# Binder replacements against a 2'-5' RNA ligase

The target is a 2'-5' RNA ligase, or one domain of it, from an unclassified Flavihumibacter.

Target sequence: MKEHYGCKVAMKSPAHITLVAPFSTDADTLKNVEALLQNFVQIQIPLEIEVGGFGSFDKRVIFLKVKENHLLNSCYNKLNHEMHAQLPELIRLEKRRFHPHITIANRDIPLSGFKDAFAYFNSINYNANFTAHKITLLQLEPDKWKTKADFLLKGIDGL

Starting minibinder: MPINFEFDPSLSPEEIYKSFRDFIYDNFDEYTEDDIRERFEENKGFPKRPGRTTVQLSFLVSDDPDFEEELRELL

A model of the two together, with the target as the first chain:
């Protein structure tokens, strides 16, 4: 079983930037989360997000860096504070600074090869932009994260 | 660490810890094992209850198909 063998098979999630870290909930409370998101997206503008360069965590994770972005930070902070205010039993505010990133390898590379793999990614001068148009609610199934719902960002710039 | 971890009450304490650690490694990729042990001792979680699920909120790369394709070709 996955829990007994450690994670050779890394979390099977679509590539993403985490806004609200995983939490456990029941069906009724999940409806409240969805209602909160419907209201939140009415005022949140779509975001342009710059990425570039690679980093690592714990010599086991390789990620694509997200460049400094005040609008993204504001979105993260507003969402997490609203979630905490309405669902304090489920959502605790993170003490660590927001560190957006896109994980590309999570404990998938044998320790013996990690240094070489990271050196390869560090040699790449990769920079790109992408537009975030929606917040996705992902739900954990036995072996993977699946999309449960999407919430389109409908805010209007300049309000 | 903002987690409301639910454990299988039939597991031994050590098995519960390993389950917590594996969950954190899979889903909270910024933490060392020392961080995880410290968090576990501070907040041991709740016994698993019927009808619960785990969710998160994210921006997906697939939301921008051109970027998704570019990233896929890089990797």
């Amino acid at each position: 079983m996955k829990e007994h063998y450690g994670c050779k098979v890394a979390m099977k999630s679509p590539a993403h930037i985490t806004l609200v870290a995983p939490f456990s909930t029941d069906a009724d409370t999940l409806k409240n989360v969805e209602a909160l998101l419907q209201n939140f997206v009415q005022i949140q503008i779509p975001l342009e997000i710059e990425v570039g360069g690679f980093g690592s965590f714990d010599k086991r994770v390789i990620f694509l860096k997200v460049k400094e972005n005040h609008l993204l930070n504001s979105c993260y902070n507003k969402l997490n504070h609203e979630m905490h205010a309405q669902l304090p039993e489920l959502i605790r505010l993170e003490k660590r600074r927001f560190h957006p990133h896109i994980t590309i390898a999570n404990r998938d590379i044998p320790l013996s090869g990690f240094k070489d793999a990271f050196a390869y990614f560090n040699s790449i001068n990769y920079n790109a932009n992408f537009t975030a148009h929606k917040i996705t609610l992902l739900q954990l199934e036995p072996d993977k994260w699946k999309t449960k719902a999407d919430f389109l960002l409908k805010g209007i710039d300049g309000l | 660490m903002p987690i409301n971890f639910e454990f299988d009450p039939s597991l031994s304490p050590e098995e519960i810890y390993k389950s917590f650690r594996d969950f954190i490694y899979d889903n909270f990729d910024e933490y060392t094992e020392d961080d995880i042990r410290e968090r576990f001792e501070e907040n041991k979680g709740f016994p698993k209850r019927p009808g619960r699920t785990t969710v998160q909120l994210s921006f997906l790369v697939s939301d921008d198909p051109d970027f998704e394709e570019e990233l896929r070709e890089l990797l």

Every structure here is computed, and every verdict on binding comes from a predicted interface rather than a measurement.

## N27→H + L75→G

Binder N27, in the first helix, hydrogen-bonds to target W145, while the terminal L75 lies against target I104 and F121. Is replacing them harmful or helpful?

Neither, the prediction suggests, so the starting design remains the running best. Histidine keeps the bond and the packing with target W145. Glycine gives up the leucine's contacts, which appear dispensable in this combination.

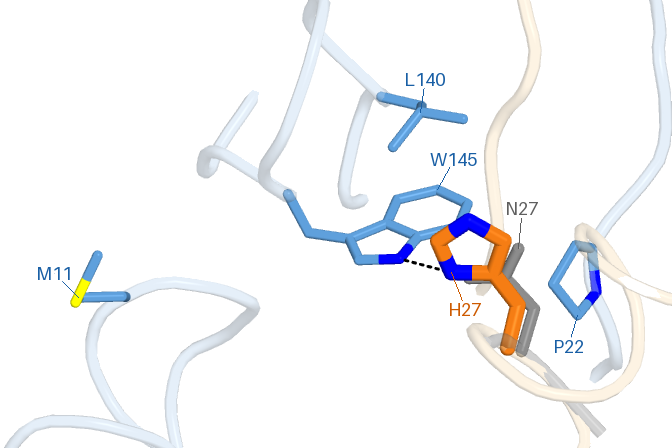
N27→H near target L140 and W145, with the old side chain gray, the new one orange and target residues blue. Each close-up shows one of several predicted models, with close polar atoms joined by dashes; the text follows the consensus of the predictions, so the two can differ.

## E6→K + V61→I + D64→E

These are binder loop positions. E6 hydrogen-bonds to target S24, V61 touches target A15 and I102, and D64 bonds to the backbone of target T131. Would this candidate enhance affinity, reduce it or leave it alone?

Predicted affinity falls. Isoleucine reaches further, to target H16, I17 and F130, but lysine finds no lasting partner and the longer glutamate loses the bond to target T131. The lost polar contacts may outweigh the added packing.

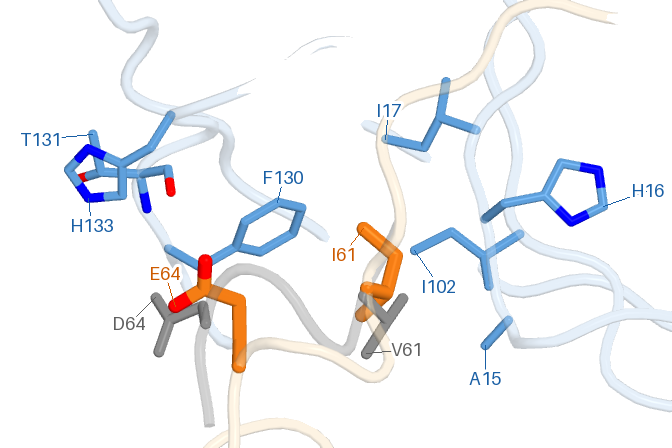
V61→I + D64→E with target A15, I102, F130 and T131.

## R52→E + T54→I

Binder R52 hydrogen-bonds to target S24 and forms a salt bridge with target D26. T54, in the binder's strand, rests on target L140 and W145. How would you characterise the effect on binding?

It is predicted to be neutral. Glutamate merely grazes target T25, while isoleucine preserves the backbone pairing with target L140 and adds contact with target S24. The loss and gain may cancel.

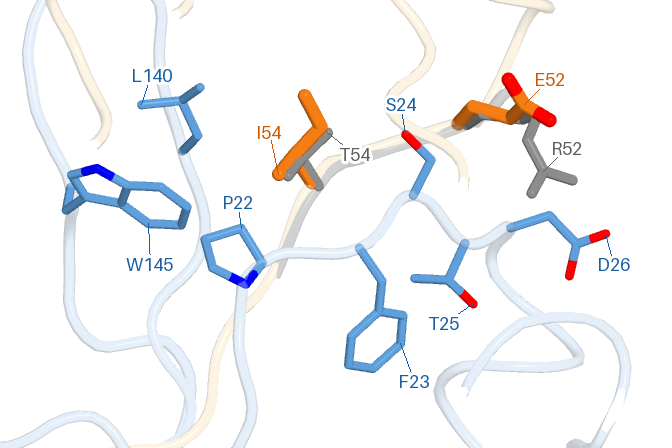
R52→E + T54→I with target S24, D26, L140 and W145.

## P2→N + Y25→F

Near the binder's N terminus, P2 touches target R92 and E94. Y25, in the first helix, leans on target R107 and bonds through its backbone to target N106. Is binding diminished in this candidate?

No, predicted binding is about the same. Asparagine, which has the backbone NH that proline lacks, pairs with target S24 and also bonds to target E89, but binder E6 lets go of target S24. Phenylalanine keeps the tyrosine's contacts, suggesting the hydroxyl is unnecessary.

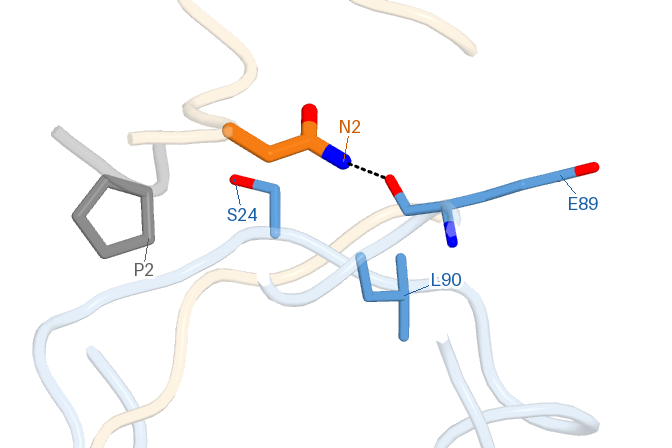
P2→N near target S24, E89 and L90, with the old binder laid onto the new pose.

## P2→L + Y25→F

The running best still has P2 against target R92 and E94, and Y25 against target R107. Does this pair harm or help?

It helps, according to the prediction, and becomes the running best. Leucine pairs its backbone with target S24 and nestles against target L90 and R92, while phenylalanine lies on target R60 and R107. Only position 2 differs from the previous candidate, so leucine's nonpolar packing probably makes the difference.

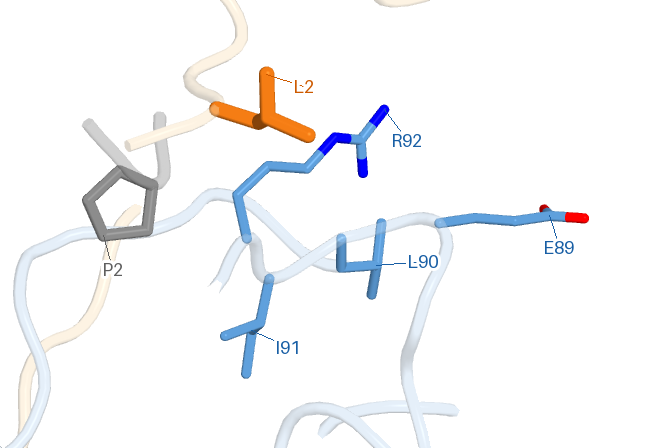
P2→L near target L90 and R92, with the old binder laid onto the new pose.

## R52→E + V55→F + F67→V

Binder R52 now lies along target S24 to D26. V55, in the strand, sits among target F23, L30, L137 and Q139. F67, in the third helix, covers target V51, I102, Y126, A128 and F130. How should the effect on affinity be categorised?

Affinity is predicted to drop. Glutamate loses target S24, and valine at 67 reaches only target A128 and F130. The ring at 55 adds target T25, but binder T53 leaves target Q139. Both crowding at 55 and a gap at 67 are plausible causes.

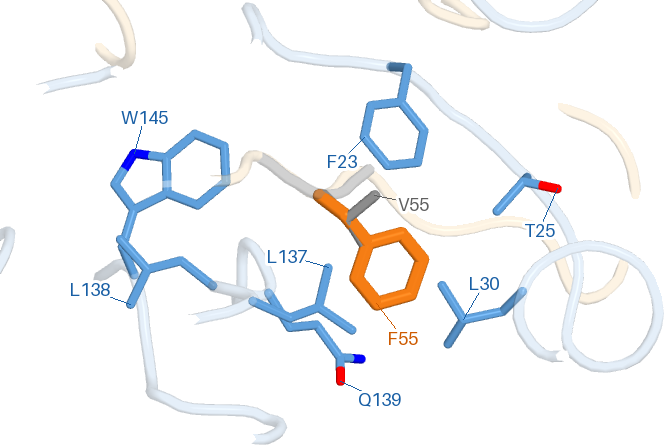
V55→F with target F23, T25, L30 and L137.

## Q56→P + L75→Q

Binder Q56 pairs its backbone with target L138 and touches target P22 and W145. L75 rests on target I104 and F121. What effect do these replacements have on binding?

A strongly unfavourable one is predicted. Glutamine only brushes the target. Proline keeps its neighbours and a backbone bond to target L138, but its constrained ring and missing NH suit a paired strand poorly. That is the likelier cause, since losing L75 was tolerated earlier.

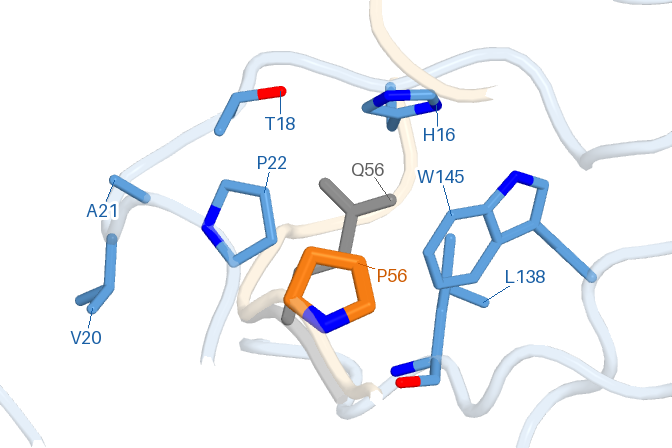
Q56→P with target P22, L138 and W145.

## R39→Y + V55→L + Q56→S

Binder R39, in the second helix, forms a salt bridge with target E94. In the strand, V55 touches target F23, L30 and L137, and Q56 touches target P22, L138 and W145. Does binding weaken?

Yes, sharply, in the prediction. Tyrosine loses the salt bridge, and the short serine no longer packs against target L138. Leucine keeps valine's partners, though it is bulkier and less inclined to form a strand. Any of these could contribute.

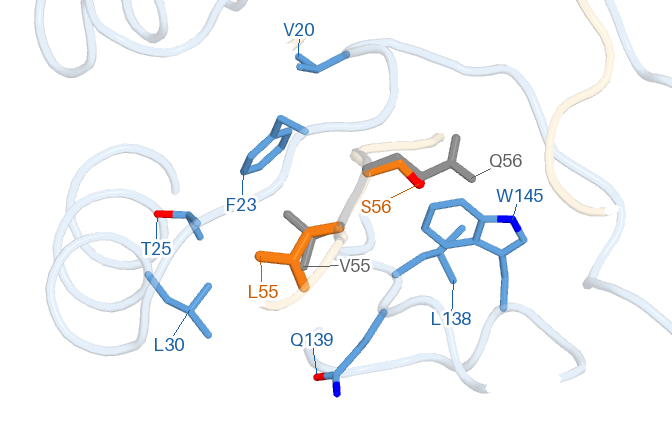
V55→L + Q56→S with target F23, L30, L138 and W145.

## D22→E + E30→G + Q56→T

Binder D22, in the first helix, and E30, in the following loop, form salt bridges with target R107 and R96 respectively. Q56 lies against target P22, L138 and W145. Is this combination harmful or helpful?

Apparently neither, as modelled. Both salt bridges vanish, but threonine keeps the glutamine's contacts and adds a hydrogen bond to the backbone of target V20. Its branched side chain suits a strand and may offset the losses.

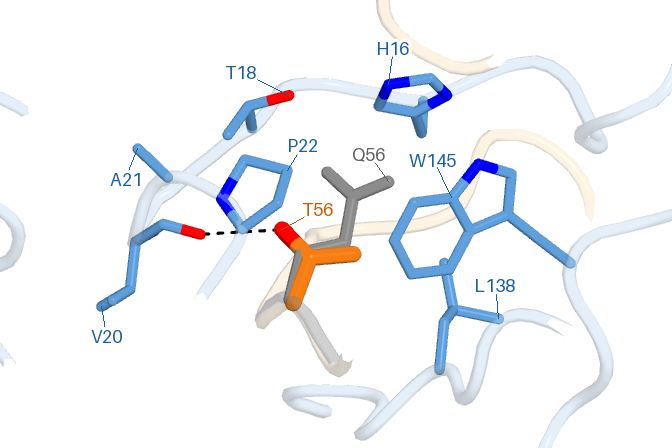
Q56→T with target V20, P22, L138 and W145.

## F28→Y + R49→K + L57→V

In the binder's loops, F28 touches target P22 and W145, and R49 has no stable partner. L57, in the strand, reaches target V20, L37, M83 and L137. Is the candidate affinity-enhancing, affinity-reducing or neutral?

It is predicted to enhance affinity and becomes the running best. Tyrosine settles on target A21 and P22, while lysine stays unengaged. Valine keeps the backbone pairing but loses target M83 and L137. The contacts do not explain the gain, though valine's preference for strands might contribute.

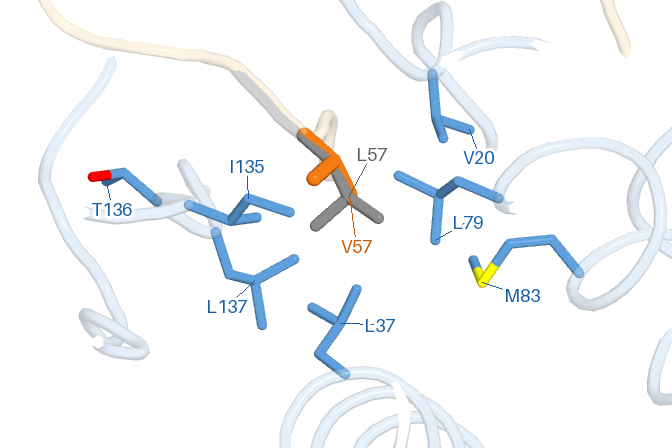
L57→V with target V20, L37, M83 and L137.

## F67→V + L75→V

Binder F67 spans target V51, I102, A128 and F130, and L75 touches target I104 and F121. How does binding respond to valine at both positions?

Unfavourably, the prediction says. V67 retains only target F130, and V75 shifts to target G6. Valine is probably too small to fill the ring's hydrophobic site, and it is also a poor helix former.

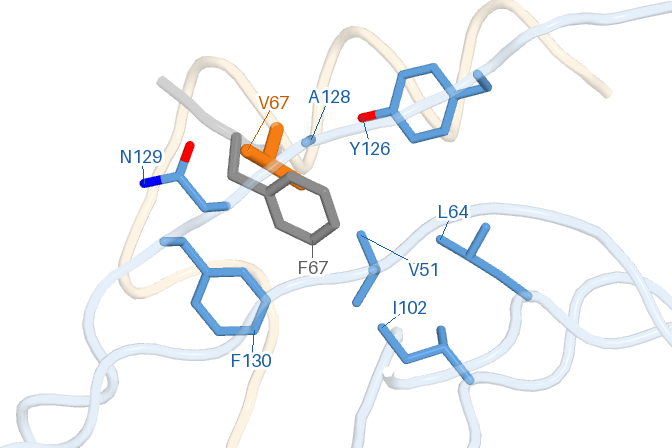
F67→V with target V51, I102, A128 and F130.

## E30→G + L75→V

Binder E30 now rests on target F57 and H101, with a backbone bond to target R96. L75 still meets target I104 and F121. Is binding diminished?

Yes, predicted binding declines. Valine keeps the leucine's partners, but glycine hardly touches the target, and binder N27 loses its packing on target W145. A looser loop is possible, although an earlier candidate tolerated E30→G, so the cause is uncertain.

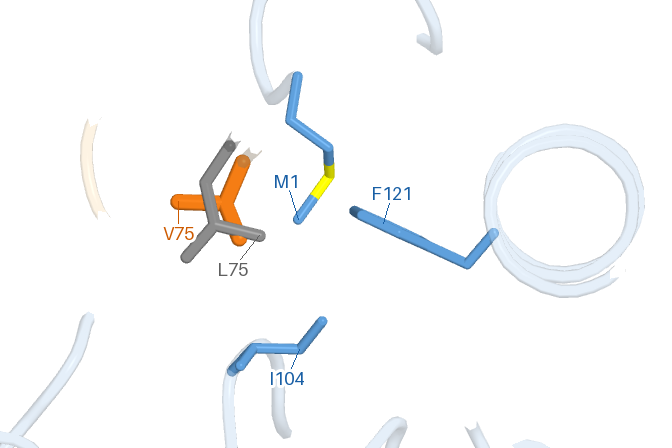
L75→V with target I104 and F121.

## T53→E + F59→M

In the binder's strand, T53 hydrogen-bonds to target Q139, and F59 fills a pocket lined by target L19, L47, I49, L72, F130 and I135. Are these replacements harmful or helpful?

Harmful, by the prediction. Glutamate keeps the bond to target Q139, but methionine loses target I49, L72, F130 and K134. A slim, flexible chain probably fills this pocket less well than a ring.

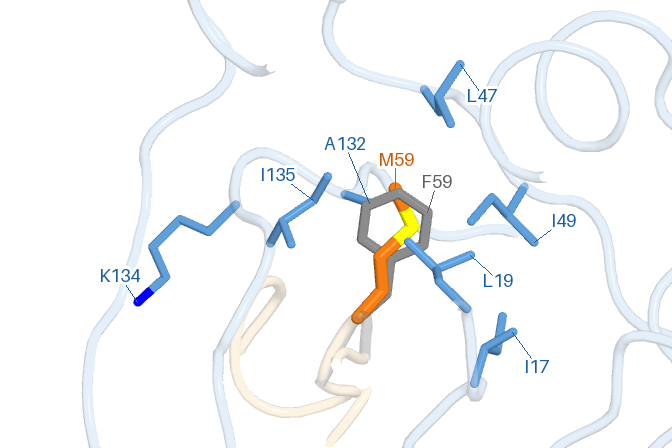
F59→M with target L19, L47, I49 and I135.

## M1→E + V55→I

Binder M1 touches target P22, and V55 sits among target F23, L30, L137 and Q139. Will affinity rise, fall or hold?

It is predicted to fall steeply. Glutamate leaves target P22, and binder L2 and I3 lose packing too. Isoleucine adds target T25 and V33, so extra contact is no guarantee of improvement. A dislodged N terminus or crowding at 55 could be responsible.

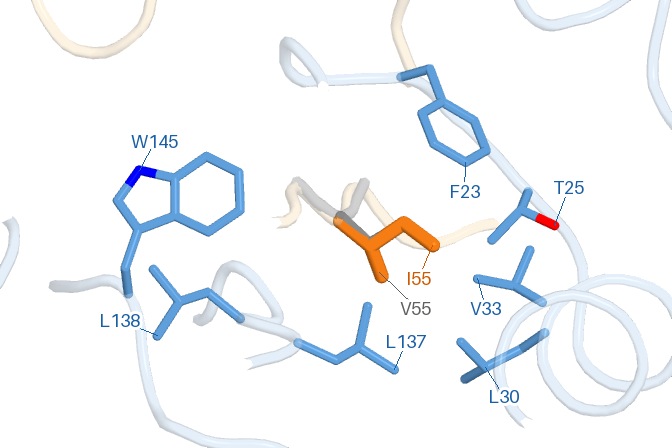
V55→I with target F23, T25, L30 and V33.

## Y28→F + T32→S + F67→V

Binder Y28 lies on target A21 and P22, T32 in the same loop grazes target D58, and F67 covers target V51, I102, A128 and F130. How would you describe the effect on binding?

Predicted binding suffers. The restored F28 trades target A21 for W145, serine touches target F57, and V67 again holds only target F130. F67→V has now fared worse with three different sets of companions, which implicates the missing ring without isolating it.

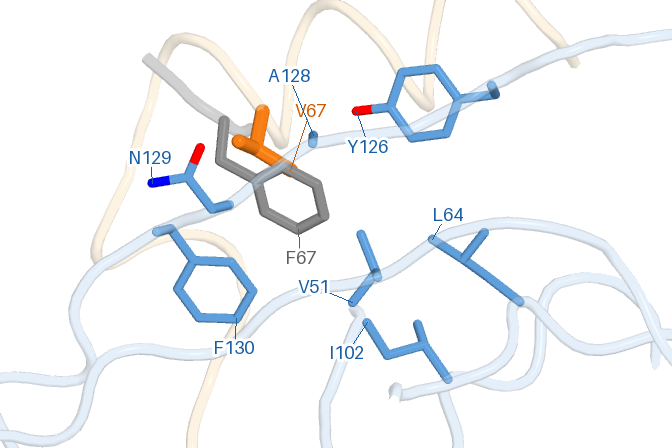
F67→V with target V51, I102, A128 and F130.

## M1→F + L74→F

Binder M1 rests on target P22, and L74, in the third helix, on target I124 and Y126. Is binding reduced with phenylalanine at both?

Yes, in the model it is. F1 makes only glancing contact. F74 gains target F54, but binder E70 loses its hydrogen bond to target Y126, perhaps because the larger ring shifts the helix.

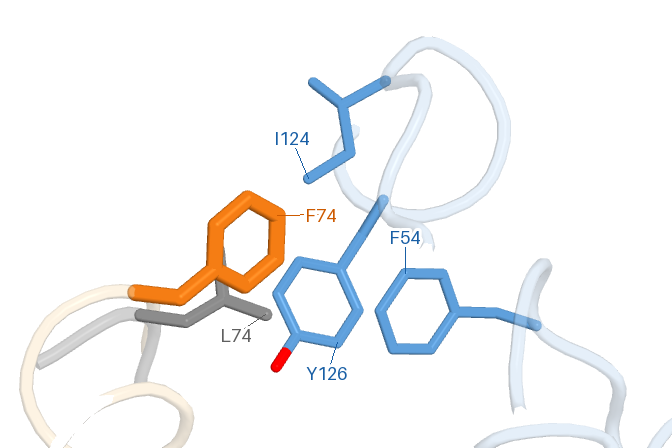
L74→F with target F54, I124 and Y126.

## D29→V + T54→L

From its loop, binder D29 hydrogen-bonds to target H101 and T103. T54 now bonds to target S24 and lies against target L140 and W145. Does making both nonpolar harm or help?

The predicted harm is large. Neither new side chain can form those bonds, although leucine adds packing on target P22 and F23. An earlier candidate tolerated nonpolar isoleucine at 54, so the lost aspartate is the stronger suspect.

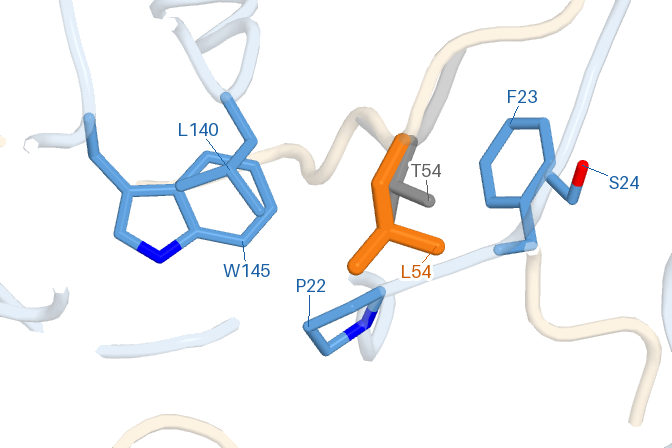
T54→L with target P22, S24, L140 and W145.

## R52→E + T53→G + T54→I

At the start of the binder's strand, R52 touches target T25 and D26, T53 bonds to target Q139, and T54 to target S24. Is this candidate affinity-enhancing, affinity-reducing or neutral?

Affinity-reducing, as predicted by the model. Both threonine side-chain bonds disappear, while E52 makes new backbone bonds with target T25 and Q139. The other two replacements were neutral together in the starting design, so flexible glycine may be unsettling the strand.

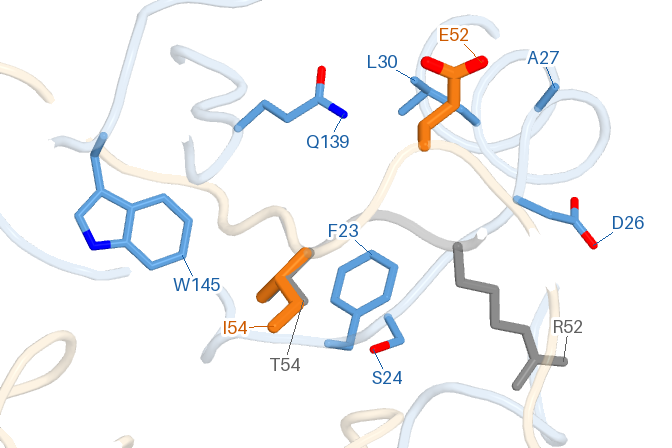
R52→E + T54→I with target S24, D26, Q139 and W145.

## R52→E + L71→I + L75→V

Binder R52 touches target T25 and D26. L71, in the third helix, skims target L64 and Y126, and L75 meets target I104 and F121. What happens to binding?

It is predicted to suffer badly. Glutamate loses target D26, isoleucine leans on target Y126, and valine loses target F121. These modest changes hardly explain so large a drop, though two β-branched residues may destabilise the helix end.

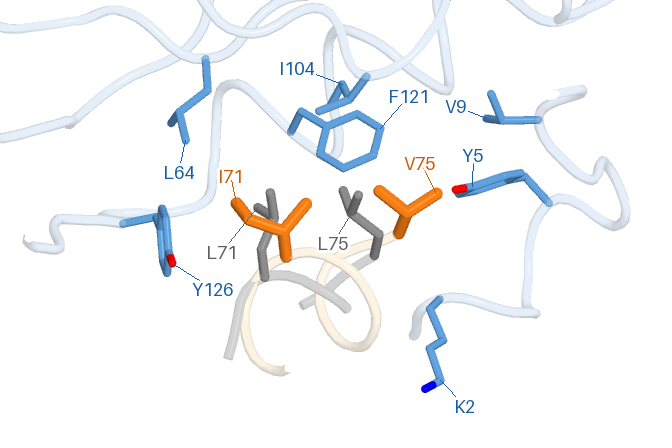
L71→I + L75→V with target L64, I104, F121 and Y126.

## The final design

The best design overall carries P2→L + Y25→F + F28→Y + R49→K + L57→V. It is predicted to bind far better than the start, with a confidently modelled interface.

Final sequence: MLINFEFDPSLSPEEIYKSFRDFIFDNYDEYTEDDIRERFEENKGFPKKPGRTTVQVSFLVSDDPDFEEELRELL

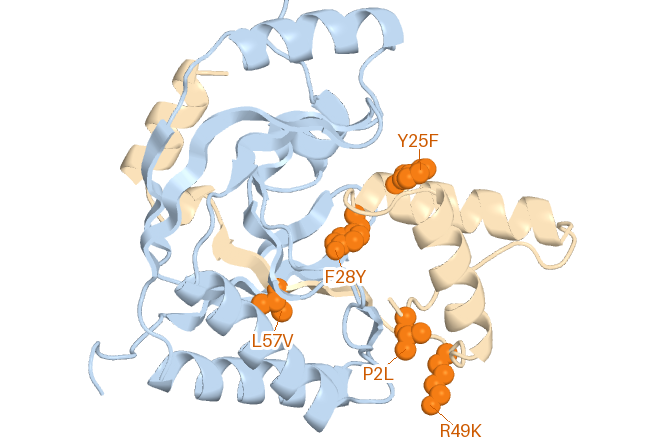
The final complex, with the target pale blue, the binder pale orange and side chains that differ from the start as orange spheres.

## What this target wants

The predictions favour a binder strand at positions 53 to 60 whose backbone pairs with the target on both sides. Along it they favour valine at 55, glutamine or threonine at 56, and phenylalanine in the hydrophobic pocket at 59. Valine suits 57, at least alongside Y28 and K49.

Outside the strand, they favour an aromatic ring at binder position 67 against target V51, I102 and F130, aspartate at 29 for target H101 and T103, and leucine at 2 against target L90 and R92.

They weigh against proline or glycine in the strand, serine at 56, anything larger than valine at 55, smaller side chains at 59 or 67, and replacing M1. Valine at 75 appears only in poorer candidates, although glycine there was tolerated. Because replacements always came in groups, these preferences for single positions remain inferences.